A minibinder for a DUF2750 protein, one substitution at a time

A tryptophan, bearing the largest ring system a side chain can offer, sits on a helix of the DUF2750 domain-containing protein from Micromonospora. Acidic residues flank it, and nearby strands and loops complete a mixed surface of oily and charged groups. This site was the target of a 78-residue minibinder.

Target sequence: MTVSAAHSAAFRSEAPAAGRVWTLLENDGSYIAPHKPDGSRAMPFWSLRSRAQRVVEQVPAYNGLEIVSMPFDQWLRDFVPWLAEQGVLIGVNWSGERATGYDVSPQDMLGWFTGLEGSSSPTAAID

Starting binder: FDREANREFLRRLKKIAIESLSRDPKEIFKEAWELLKGYEEEVSEEAIVLVRMLLFYVKNGLVNKRFVKFLVRAIEGQ

Nothing here was measured, and all structures and effects on binding are computed predictions.

At the start, the binder's Y57, F67 and F70 lay against that tryptophan, the target's W82. The binder's third helix supplied most of the interface, with the fourth alongside. Each step made one substitution in the working design, the best variant so far, and was compared with it.

Step 1 changed F to A at position 29, in the binder's second helix, and predicted affinity held steady. The phenylalanine had only grazed the target's D28, and alanine made no lasting contact, so there was apparently little to lose. The working design kept F29.

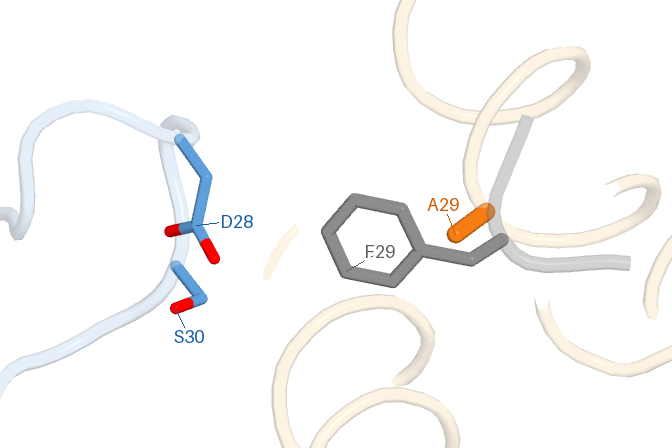
F to A at position 29 near the target's D28 and S30, with the old side chain gray, the new one orange and target residues blue. Each close-up shows one of several predicted models, with close polar atoms joined by dashes; the discussion ignores those that don't recur across predictions.

Step 2, E to V at position 45 in the third helix, left predicted affinity about the same. Valine still rested on the target's P71 but gave up the glutamate's salt bridge to the target's R20. Surface charge pairs compete with water, which may explain why this one seemed dispensable. E45 stayed.

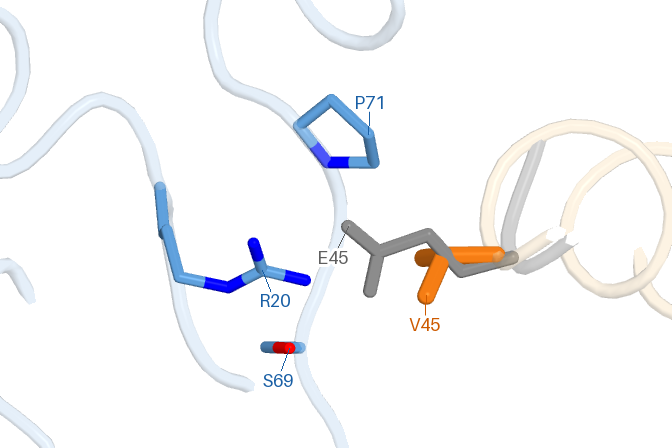
E to V at position 45, with the target's R20, S69 and P71.

Step 3 changed F to R at position 67, in the fourth helix, and predicted affinity rose sharply. Phenylalanine had leaned on the target's W82. Arginine instead lay along the target's E85 and Q86, forming a salt bridge with E85 and a hydrogen bond to its backbone. The binder's F56 also gained contact with Q86, and its R66 settled against E85. A long, positive side chain probably suits this acidic spot because it can pack with its stem and pair with its tip. R67 entered the working design.

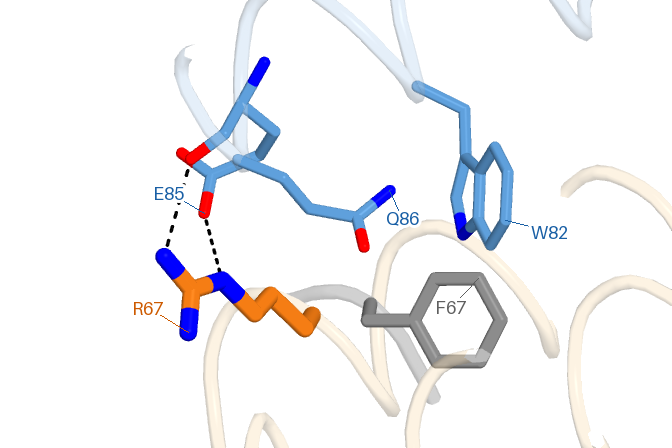
F to R at position 67, with the target's W82, E85 and Q86.

With step 4, F to D at position 70 in the same helix, predicted affinity fell steeply. The ring had covered the target's D78, P81 and W82. Aspartate lost that packing and brought a negative charge near the target's E85, so lost burial and repulsion probably both contributed. F70 was retained.

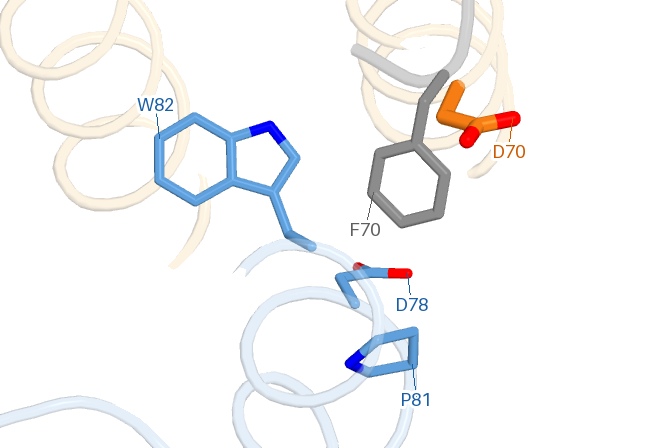
F to D at position 70, with the target's D78, P81 and W82.

Step 5 changed V to L at position 49, in the third helix, and brought a large fall in predicted affinity. Valine had nestled among the target's M70, Q74 and F79. With leucine, the binder could not be placed reliably, leaving no new contacts to interpret. The space may be too tight for a longer side chain. V49 stayed.

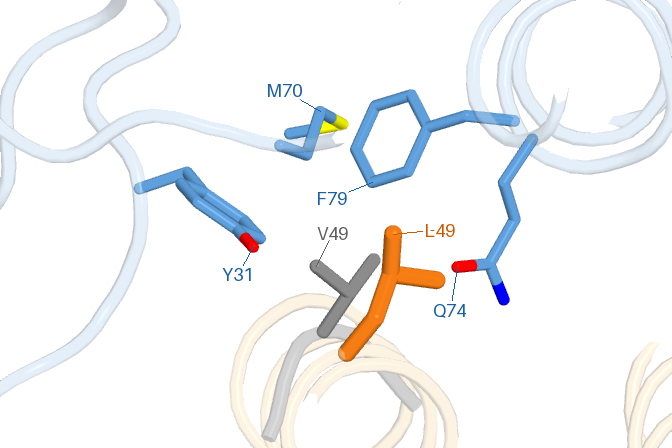
V to L at position 49, with the target's Y31, M70, Q74 and F79.

Step 6, L to G at position 62, made no real difference to predicted affinity. This residue, in the loop between the third and fourth helices, lost its contact with the target's Q86, while the binder's F29 picked up the target's D28 and S30. The leucine seemed to contribute little, though it remained in the working design.

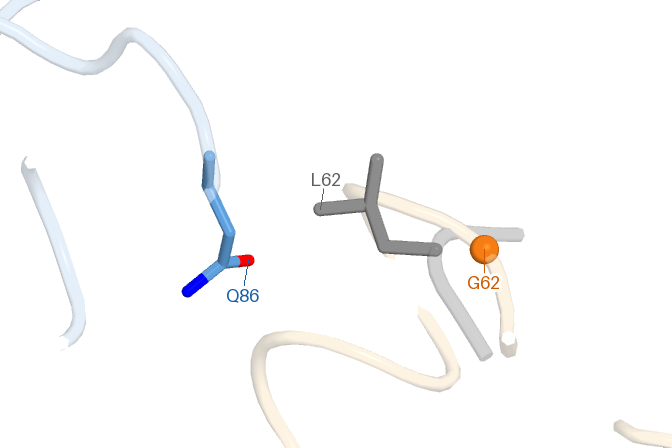
L to G at position 62, with the target's Q86.

Step 7 changed I to L at position 16, in the first helix, and predicted affinity stayed level. Neither side chain made steady contact with the target. Elsewhere, the binder's F29 gained the target's D28, and the binder's R66 and R67 lost their packing against the target's E85, with no evident net effect. I16 was kept.

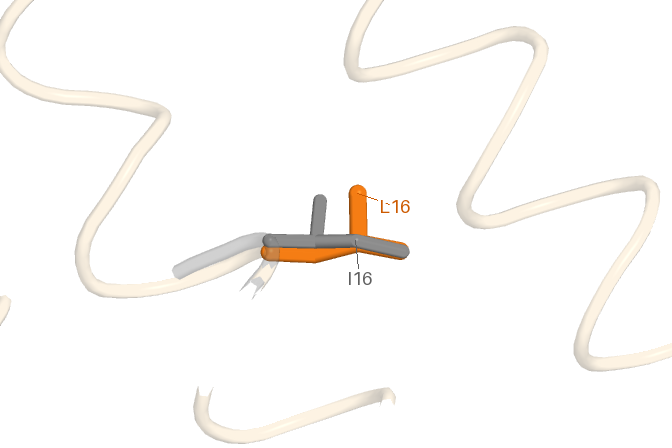
I to L at position 16, with no target residue close enough to draw.

After step 8, E to Q at position 46 in the third helix, predicted affinity was essentially unchanged. Both residues sat against the target's P71 and Q74 and hydrogen-bonded to Q74 through their own backbone. None of this requires a charge, which probably explains the tolerance. E46 remained.

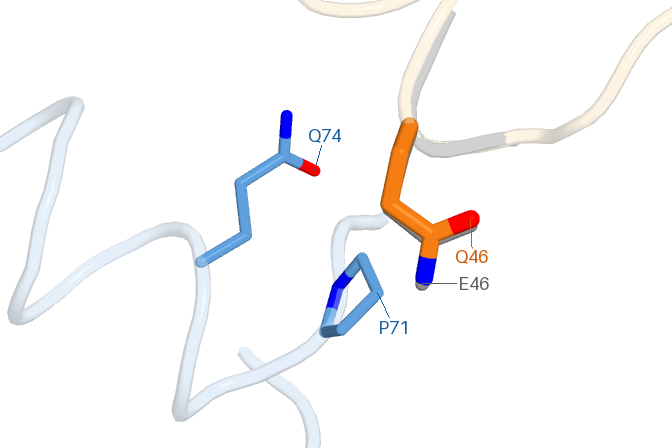
E to Q at position 46, with the target's P71 and Q74.

Step 9 changed M to F at position 53, in the third helix, and predicted affinity fell. The ring touched the target's F79 and W82, just as methionine had. However, the binder's W33 lost the target's D28 and G29, and the binder's F56 lost the target's Q86, although the binder's F29 gained D28. A rigid ring may have nudged the interface where flexible methionine could adapt. M53 stayed.

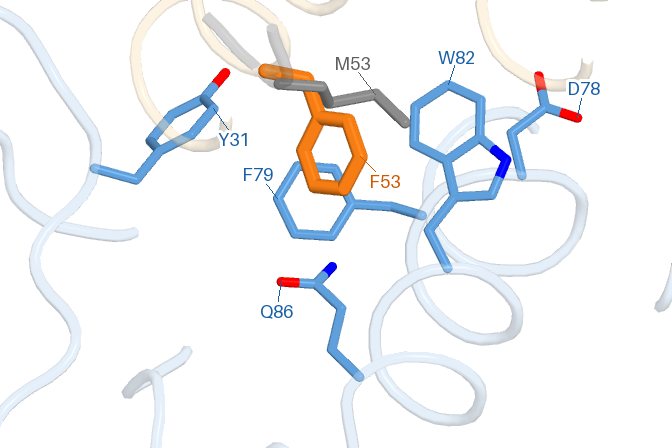
M to F at position 53, with the target's Y31, D78, F79, W82 and Q86.

Step 10, A to E at position 74 in the fourth helix, lowered predicted affinity. Alanine had just brushed the target's D78. Glutamate pressed against it, bringing like charges together, and the binder's F70 lost contact with the target's P81. Repulsion is the likely cause, though added bulk could also matter. The working design kept A74.

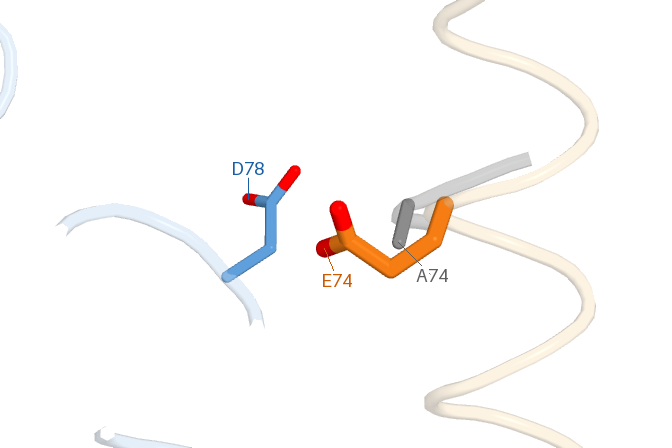
A to E at position 74, with the target's D78.

Step 11 changed Y to M at position 57, in the third helix, and predicted affinity rose. Both side chains lay on the target's W82, so the direct contact does not explain the gain. Nearby, the binder's F56 traded the target's Q86 for V88, while the binder's F29 and F70 gained the target's D28 and E85, respectively. The slimmer methionine may have let its neighbors settle more comfortably. M57 joined R67 in the working design.

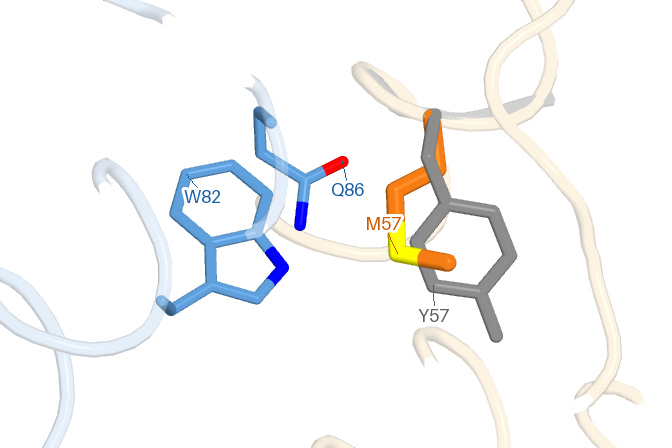
Y to M at position 57, with the target's W82 and Q86.

In step 12, F to I at position 56 in the third helix, predicted affinity dropped. Phenylalanine had spanned the target's Y31, A33, M43, W82 and V88, whereas isoleucine held only Y31. The shorter, branched side chain apparently could not fill this broad hydrophobic patch, and new contacts from the binder's L62 and F70 did not make up for it. F56 stayed.

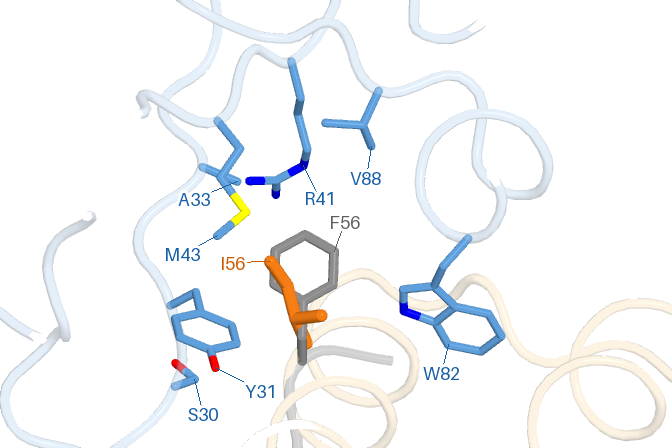
F to I at position 56, with target residues including Y31, A33, M43, W82 and V88.

Step 13 changed V to T at position 49, leaving predicted affinity much as it was. Threonine preserved the packing against the target's M70, Q74 and F79 and added a hydrogen bond to Q74. It has nearly valine's shape, so together with the leucine result this suggests that fit matters more here than strict hydrophobicity. V49 was retained.

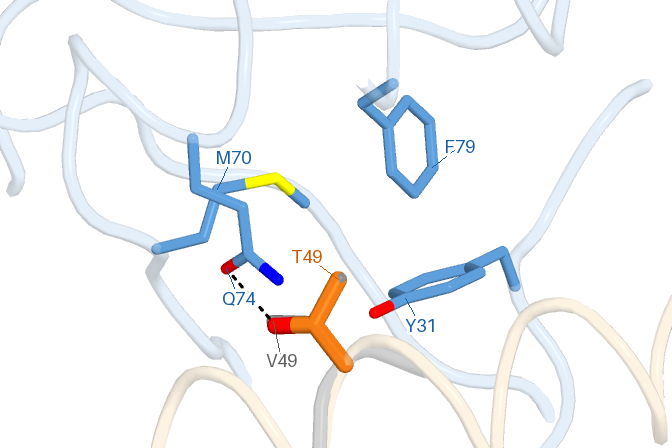
V to T at position 49, with the target's Y31, M70, Q74 and F79.

Step 14, F to L at position 56, produced a fall in predicted affinity. Where the ring had packed broadly, leucine only skimmed the target's Y31, A33, M43, F79, L83 and Q86. Among other shifts, the binder's F29 and K59 lost their packing against the target's D28. As with isoleucine, an oily side chain alone seemed insufficient without the ring's reach and flat face. F56 was kept again.

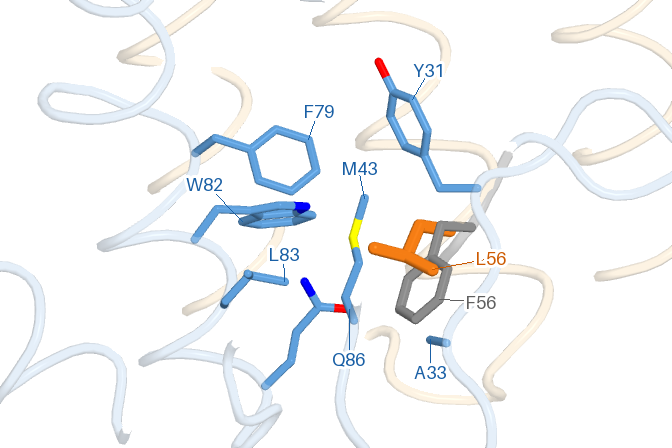
F to L at position 56, with target residues including Y31, A33, M43, F79 and W82.

Step 15 changed L to T at position 62, and predicted affinity hardly moved. Leucine had been only in light contact with the target's Q86, and threonine formed a hydrogen bond to it. The binder's F56 and M57 also gained Q86, while F56 lost the target's V88. Like glycine earlier, threonine suggested a permissive loop position. L62 stayed.

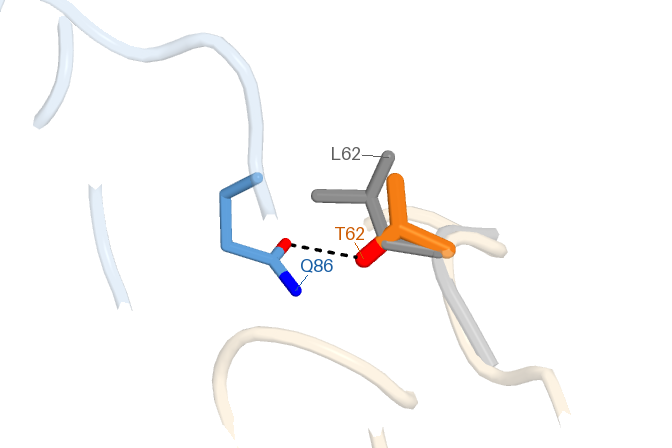
L to T at position 62, with the target's Q86.

Step 16, R to H at position 3 in the first helix, had no appreciable effect on predicted affinity. Neither residue kept up any contact with the target, so the change in charge and shape probably went unfelt at the interface. R3 remained.

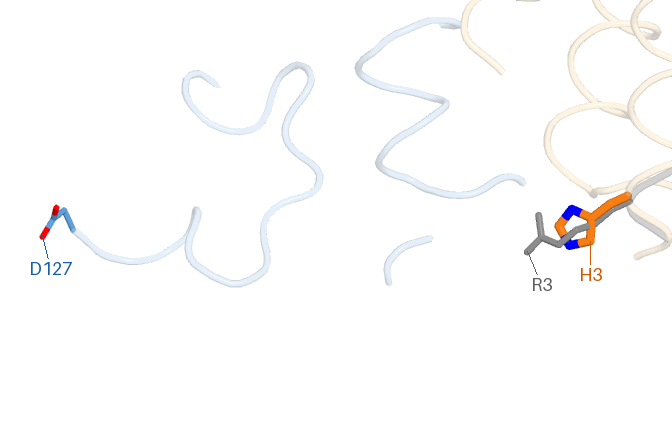
R to H at position 3, with the target's D127.

The best design overall came from step 11. It carried F to R at position 67 and Y to M at position 57, its predicted affinity was far above that of the start, and its interface was modelled with confidence.

Final binder: FDREANREFLRRLKKIAIESLSRDPKEIFKEAWELLKGYEEEVSEEAIVLVRMLLFMVKNGLVNKRRVKFLVRAIEGQ

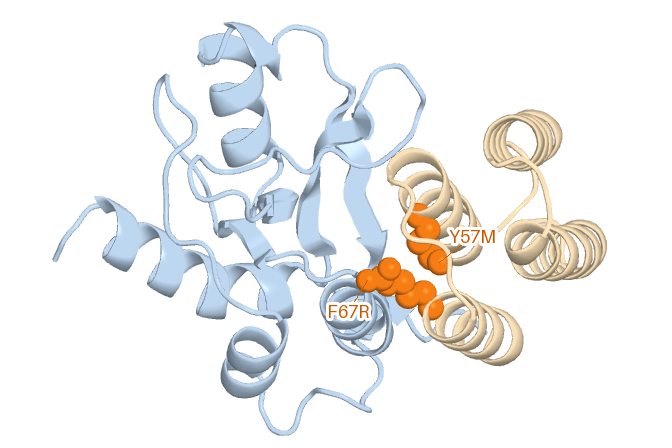
The whole final complex, with the target pale blue, the binder pale orange and side chains that differ from the start as orange spheres.

For this target, the predictions favor a hydrophobic center on the binder: a phenylalanine ring at 56 reaching from the target's Y31 to W82, another at 70 over the target's P81 and W82, and flexible methionines at 53 and 57. Position 49 suits a small, branched valine or threonine, and position 67 an arginine facing the target's E85. The binder's R52, K59, N60 and R66 add polar contacts, but were never varied, so their worth is untested.

Binder positions 3, 16, 29, 45, 46 and 62 tolerated the substitutions tried, and an extra hydrogen bond alone brought no clear predicted gain. The predictions argue against leucine at 49, phenylalanine at 53, smaller aliphatic side chains at 56, and negative charge at 70 or 74, where the binder faces the target's acidic D78 and E85.